# Side-chain swaps in a minibinder against the VEM-1 heme-binding domain

The surface this binder covers lies on the cytochrome b5 heme-binding domain of VEM-1 from Caenorhabditis elegans. Built from helices and loops, it presents a cluster of aromatic side chains, a methionine, an acidic stretch and a few basic residues. The 71-residue minibinder lays two helices across it.

Target sequence: MSDMTVEELRKYDGVKNEHILFGLNGTIYDVTRGKGFYGPGKAYGTLAGHDATRALGTMDQNAVSSEWDDHTGISADEQETANEWETQFKFKYLTVGRLV

Starting binder sequence: NISIEELTKRYLEQRANYREVIADAERSSRNSPSPGSPPALAGRDIIRTAHIPIALLARIYMRRLRRKLAQ

Here is the predicted structure of the unmutated complex.
């Protein structure tokens, strides 16, 4: 397990590093094999190297957190949406560690 | 409090994004020298997995819509 800050996470964007990581509900997922979604210039490339919880919860790929753990102000329905996405990510992608 | 109109717009935008990922992967697979080569295999995996998010988006949208209509 490799716990990291959002500053450390920024490196793993498929450009600075070949690996693509993002955070979701405090867990870091390696989504490199999903580069058709998350690679540079792809529809969800904005999530790469960021905490993606707000973006997935609000259904807006540009709503990535500029700060770590910026989930304040999302509704219970939006958090439930993020949780539903996380169910899929848990089965499809490897976990790396926790955001700290 | 998101409006029904804005919720629907976001759902349709995300659905369109996933369809574009599928279209890109389909183009890449057709242009691959061999169906069994690593680029073609990666394209097929992307196509297969993109359909799962589309189904999930529809389920999320219907749940959220039902809740707004009950308010």
């Amino acid at each position: 397990m490799s716990d990291m800050t959002v500053e450390e996470l920024r490196k793993y964007d498929g450009v600075k590093n070949e690996h693509i990581l993002f955070g979701l509900n405090g867990t870091i997922y390696d989504v490199t094999r999903g580069k058709g979604f998350y690679g540079p210039g792809k529809a969800y490339g904005t999530l790469a190297g960021h905490d993606a919880t707000r973006a997935l919860g609000t259904m807006d790929q540009n709503a990535v957190s500029s700060e770590w753990d910026d989930h304040t102000g999302i509704s219970a329905d939006e958090q439930e949406t993020a949780n539903e996405w996380e169910t899929q990510f848990k089965f499809k992608y490897l976990t790396v560690g926790r955001l700290v | 409090n998101i409006s029904i109109e804005e919720l629907t717009k976001r759902y349709l935008e995300q659905r369109a994004n996933y369809r574009e990922v599928i279209a890109d992967a389909e183009r890449s697979s057709r242009n691959s020298p061999s169906p069994g080569s690593p680029p073609a295999l990666a394209g097929r995996d992307i196509i297969r997995t993109a359909h799962i998010p589309i189904a999930l988006l529809a389920r999320i949208y219907m749940r959220r819509l039902r809740r707004k209509l009950a308010q």

At the start, binder helix 1 meets the target's loop residues Ala43, Tyr44, Met59 and Gln61. Helix 2 runs from target Lys92 to the acidic Asp77, Glu80 and Glu84, and both helices touch target Phe37 and Trp85. Nothing here was measured: all structures and effects on binding are computed predictions.

## R64L

The first candidate swaps binder Arg64 in helix 2 for leucine, and it is a better predicted binder than the start. The arginine rests against target Asp77 without forming a salt bridge, and leucine keeps that contact with a shorter, uncharged side chain.

Elsewhere, hydrogen bonds from the backbone of binder Gln14 to target Tyr44 and from binder Arg63 to target Thr81 disappear, so the contacts do not explain the gain. R64L is carried forward.

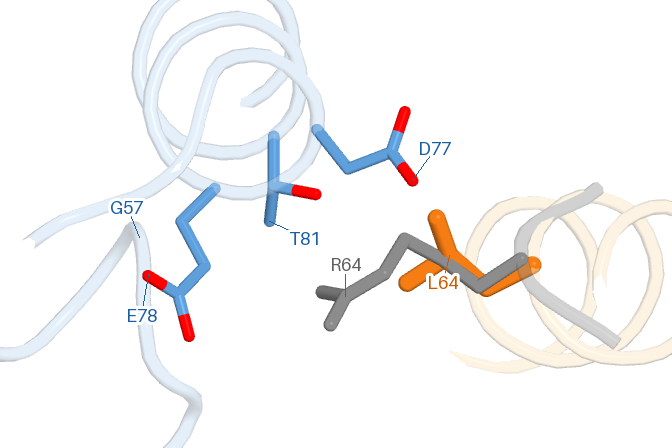
R64L, with the old side chain in gray, the new one in orange, and target Gly57, Asp77, Glu78 and Thr81 in blue. Each close-up shows one of several predicted models, with close polar atoms joined by dashes; the text goes by what most predictions agree on, which may be fewer bonds.

## L56H and I60N

Together, L56H and I60N in helix 2 are predicted to weaken binding greatly. In the best design so far, binder Leu56 lies against target Glu84, Trp85 and Gln88, while Ile60, a turn along the helix, covers target Thr81, Glu84 and Trp85.

The candidate cannot be placed reliably on the target, so its new contacts are unknown. Making both side chains polar may strip too much hydrophobic cover from the tryptophan, although this comparison cannot divide the blame. Neither swap is kept.

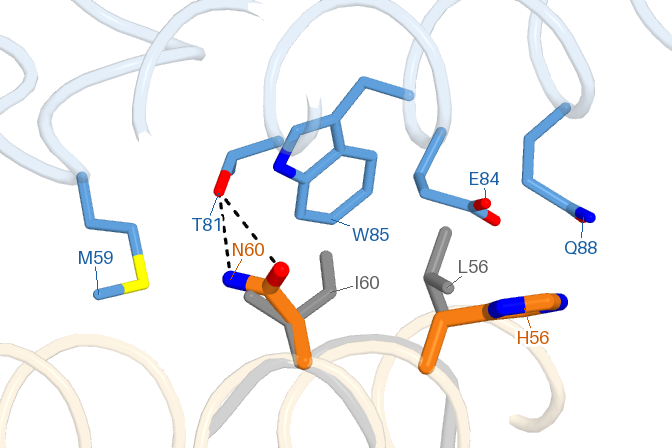
L56H and I60N, with target Met59, Thr81, Glu84, Trp85 and Gln88.

## N17V, L57I and R67S

The candidate with N17V, L57I and R67S ranks far worse than the best design so far. Binder Val17 touches target Ala43 and Tyr44 as the asparagine does, and binder Ile57 stays on target Trp85. The sharpest change is near the end of helix 2, where Arg67 forms salt bridges with target Asp77 and Glu80 but serine only grazes Asp77.

Lost charge pairing is a plausible cause. However, valine and isoleucine are β-branched and less suited to helices than leucine, and binder Gln14 also loses hold of target Met59, so no single swap can be blamed. All are dropped.

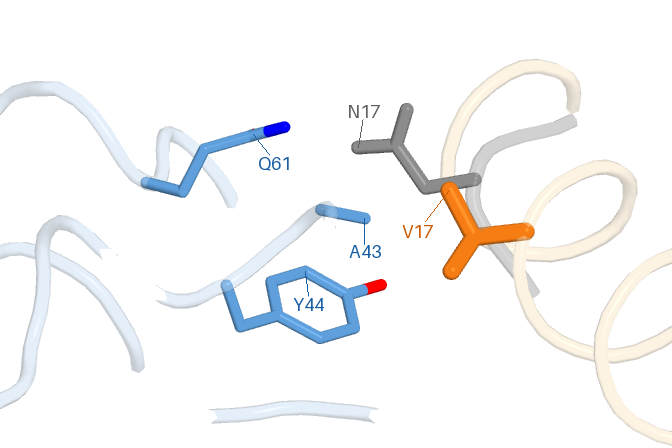
N17V, with target Ala43, Tyr44 and Gln61.

## Q14N and P53M

Combining Q14N in helix 1 with P53M in helix 2 gives a predicted gain. Binder Asn14 keeps the glutamine's hydrogen bonds to target Tyr44 and the Met59 backbone, but gives up the bond to Gln61 and the packing against Met59. Binder Pro53 touches only target Trp85, whereas methionine also reaches Gln88 and Phe89. Nearby, binder Thr49 gains contact with target Phe37 and a hydrogen bond to Lys92.

Proline lacks the backbone NH that a helix uses for hydrogen bonding, so its removal may matter more than the methionine's reach. The swaps are not tested separately, and both join the best design so far.

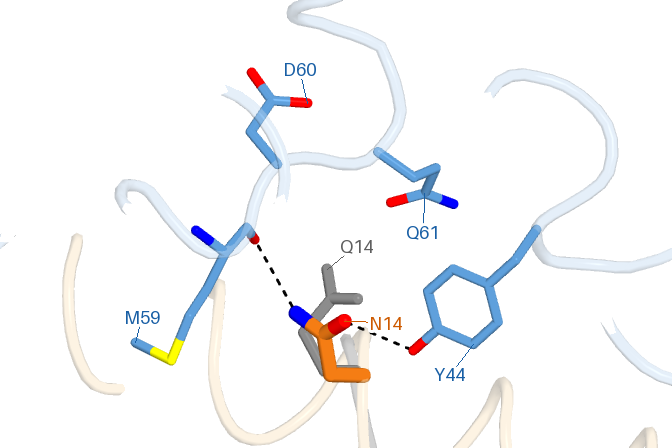
Q14N, with target Tyr44, Met59, Asp60 and Gln61.

## N17L, S29I and D46 in place of Ile (I46D)

The set N17L, S29I and I46D is slightly favored by the calculation. In helix 1, Leu17 retains the asparagine's contacts with target Ala43 and Tyr44 and extends to Gln61. Binder position 29 has no lasting contact either way, and position 46 in helix 2 touches target Phe37 as isoleucine or aspartate.

Binder Asn14 also settles against target Met59, and binder Tyr18 against target Trp85. A snugger helix 1 could account for the small gain, though the credit belongs to the set. All three swaps are carried forward.

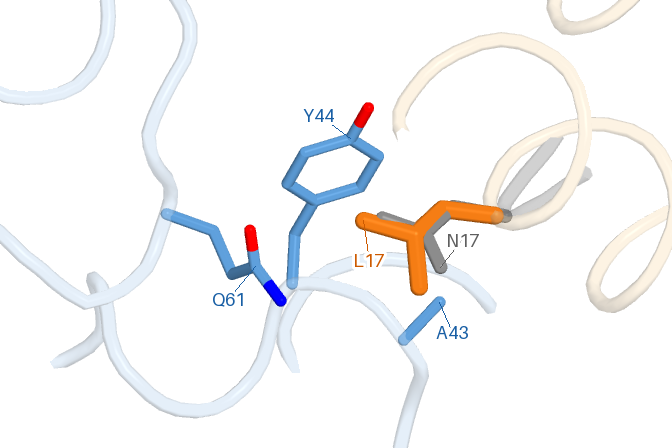
N17L, with target Ala43, Tyr44 and Gln61.

## D45E

With D45E in helix 2, the candidate ranks about level with the best design so far. Aspartate and glutamate both form a salt bridge with target Lys92, which suggests that the flexible lysine accommodates either length. A hydrogen bond from binder Arg63 to target Thr81 returns without evident benefit. The binder keeps Asp45.

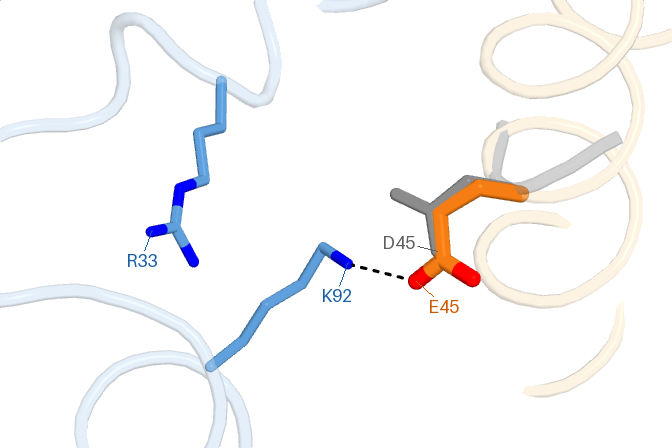
D45E, with target Arg33 and Lys92.

## E5P, E13I and A55G

Making E5P and E13I in helix 1 and A55G in helix 2 leaves predicted binding essentially unchanged. None of the original residues holds a steady contact with the target, and of the new ones only Ile13 brushes target Gln61. Proline and glycine often destabilize helices, but no net cost appears here. The swaps are set aside.

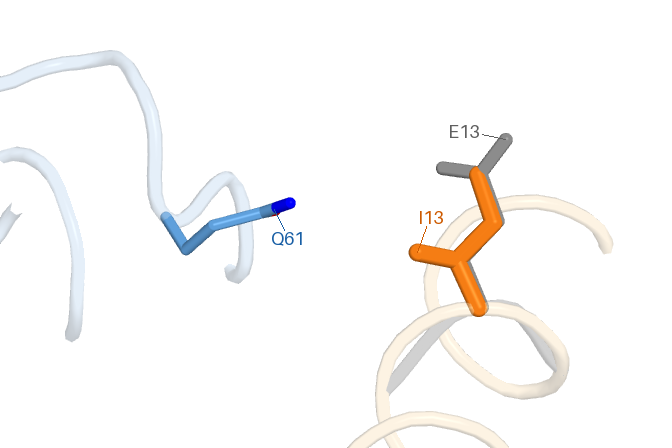
E13I, with target Gln61.

## M53E

The single swap M53E brings neither a predicted gain nor a loss. Binder Met53 lies against target Trp85, Gln88 and Phe89. Glutamate loses Phe89, keeps the others and adds a hydrogen bond to Gln88.

The new bond may offset the lost packing, or the contact with target Phe89 may simply be worth little. Met53 stays in the binder.

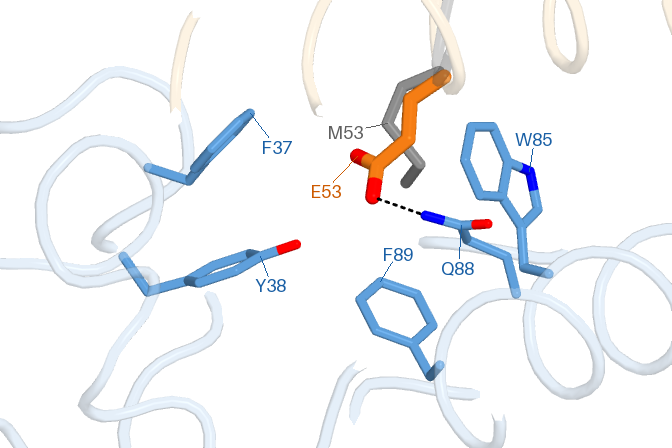
M53E, with target Phe37, Tyr38, Trp85, Gln88 and Phe89.

## K9R, Y18L and E20S

A candidate carrying K9R, Y18L and E20S, all in helix 1, ranks about the same as the best design so far. Binder position 9 stays clear of the target, and position 20 only skims target Ala43 before and after. Binder Tyr18 spans target Phe37, Tyr44 and Trp85, while the smaller leucine misses Trp85.

Binder Met53 meanwhile trades target Gln88 and Phe89 for Phe37. An aliphatic side chain at position 18 seems enough to cover this aromatic cluster. None of the swaps is retained.

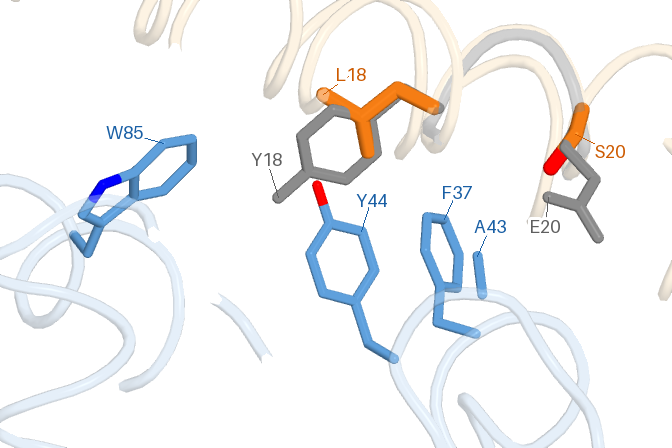
Y18L and E20S, with target Phe37, Ala43, Tyr44 and Trp85.

## I60N

On its own, I60N makes little difference to predicted binding. Binder Ile60 contacts target Thr81, Glu84 and Trp85, and asparagine keeps only Thr81. Binder Arg63 exchanges its salt bridge with target Glu84 for a hydrogen bond to Thr81, and binder Leu57 picks up target Met59.

This suggests that the large predicted loss with L56H and I60N comes from the histidine or from the combination, with the caution that the rest of the binder now differs. Ile60 remains.

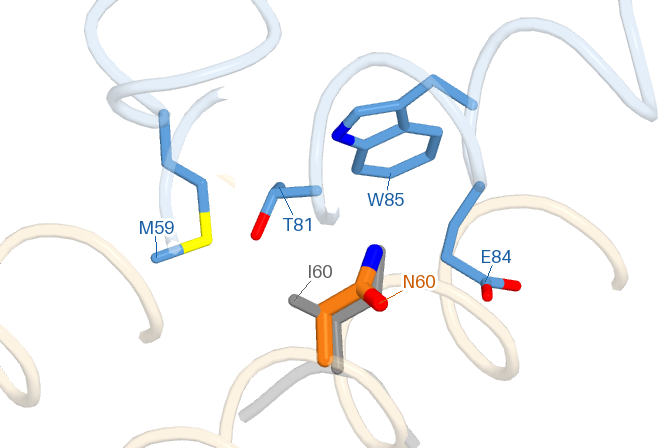
I60N, with target Met59, Thr81, Glu84 and Trp85.

## Y18F

Y18F removes a hydroxyl from helix 1, and the calculation shows no real preference. Phenylalanine sits against target Phe37, Tyr44 and Trp85 just as tyrosine does. Taken with the leucine candidate, this implies that the position supplies nonpolar surface and has little use for the hydroxyl. The binder retains Tyr18.

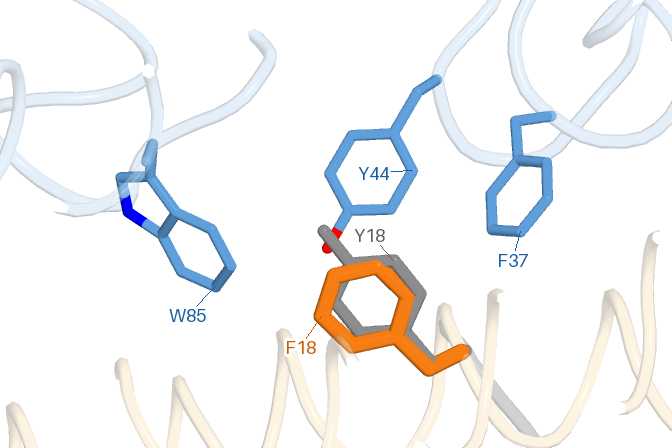
Y18F, with target Phe37, Tyr44 and Trp85.

## Y18L, D46T and T49E

Joining Y18L to the helix 2 swaps D46T and T49E yields a predicted binder on a par with the best design so far. Binder Leu18 again misses target Trp85, and binder Thr46 takes over the aspartate's contact with target Phe37. Binder Glu49 stays against target Phe37 and Lys92, replaces the threonine's hydrogen bond to Lys92 with a salt bridge, and adds a hydrogen bond to target Tyr93.

Polar groups must shed water to pair up, which may cancel their benefit, or the swaps may offset one another. They are not carried forward.

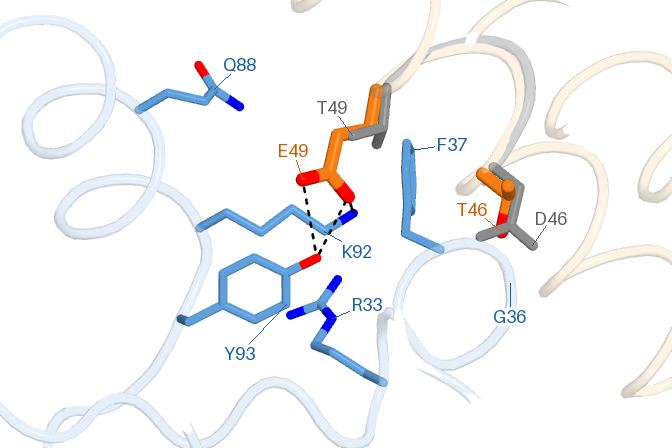
T49E and D46T, with target Arg33, Gly36, Phe37, Gln88, Lys92 and Tyr93.

## M53Y and R63S

The helix 2 pair M53Y and R63S produces a large predicted loss. Binder Tyr53 keeps the methionine's contacts with target Trp85 and Phe89 and exchanges Gln88 for Phe37. Binder Arg63 forms a salt bridge with target Glu84, whereas serine makes no lasting contact. Binder Asn14, Leu17 and Asp46 also lose some packing.

Removing a positive charge beside the acidic stretch may be costly, although the I60N candidate loses the same bridge harmlessly while keeping the arginine. The bulky tyrosine could also shift the binder. The causes cannot be separated, and both swaps are dropped.

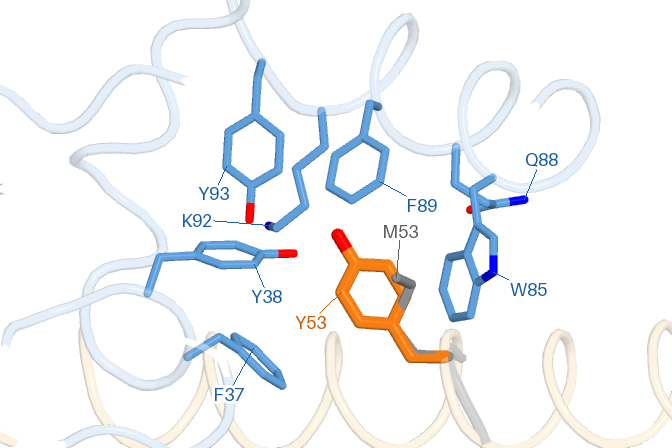
M53Y, with target Phe37, Tyr38, Trp85, Gln88, Phe89, Lys92 and Tyr93.

## K9R, V21I and M53N

With K9R, V21I and M53N, the ranking hardly moves. Binder position 9 again makes no steady contact. In helix 1, Val21 touches target Phe37, and the larger isoleucine also reaches Ala43 and Tyr44. In helix 2, Asn53 keeps target Trp85 but gives up Gln88 and Phe89.

Added packing on one helix may balance a loss on the other, or neither may matter much. The best design so far is unchanged.

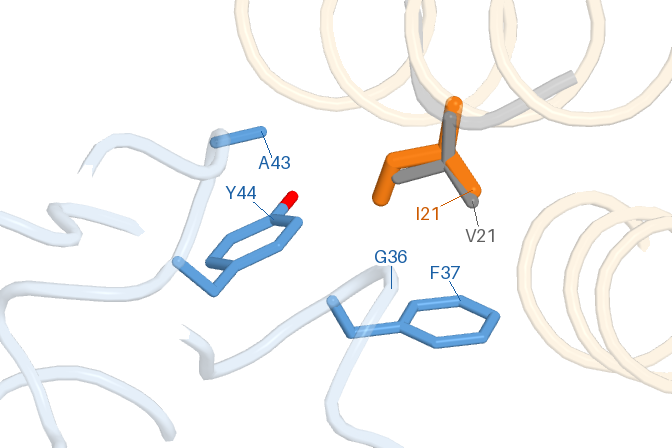
V21I, with target Gly36, Phe37, Ala43 and Tyr44.

## The resulting design

The best design overall carries Q14N, N17L, S29I, I46D, P53M and R64L. It is a far better predicted binder than the start, and its interface is modelled with confidence.

Final binder sequence: NISIEELTKRYLENRALYREVIADAERSIRNSPSPGSPPALAGRDDIRTAHIMIALLARIYMRLLRRKLAQ

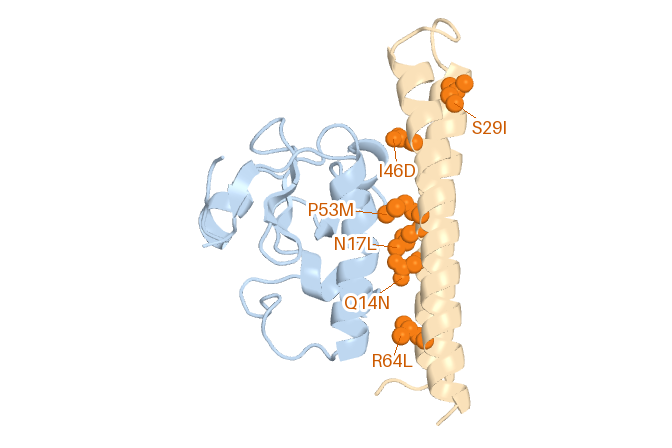
The whole final complex, with the target in pale blue, the binder in pale orange and side chains that differ from the start as orange spheres.

## What this target wants from a binder

The predictions favor nonpolar cover for target Phe37, Tyr44 and Trp85, supplied by binder Leu17, Tyr18, Val21, Ala50, Leu56 and Leu57. Binder position 18 accepts tyrosine, phenylalanine or leucine. Designs with methionine, glutamate or asparagine at position 53 rank similarly, and position 60 tolerates asparagine.

Around this core, the favored designs match the target's polar groups. Binder Arg10 and Asn14 hydrogen-bond to the backbone of target Thr58 and Met59, binder Asp45 and Thr49 engage target Lys92, and binder Arg63 and Arg67 pair with target Asp77, Glu80 and Glu84. At binder position 64, where arginine forms no salt bridge, leucine is preferred.

The predictions argue against making binder positions 56 and 60 polar together, and against the combinations that shorten Arg63 or Arg67 to serine. Each of those losses involves several swaps, so the warning is firmer for the combination than for any one residue.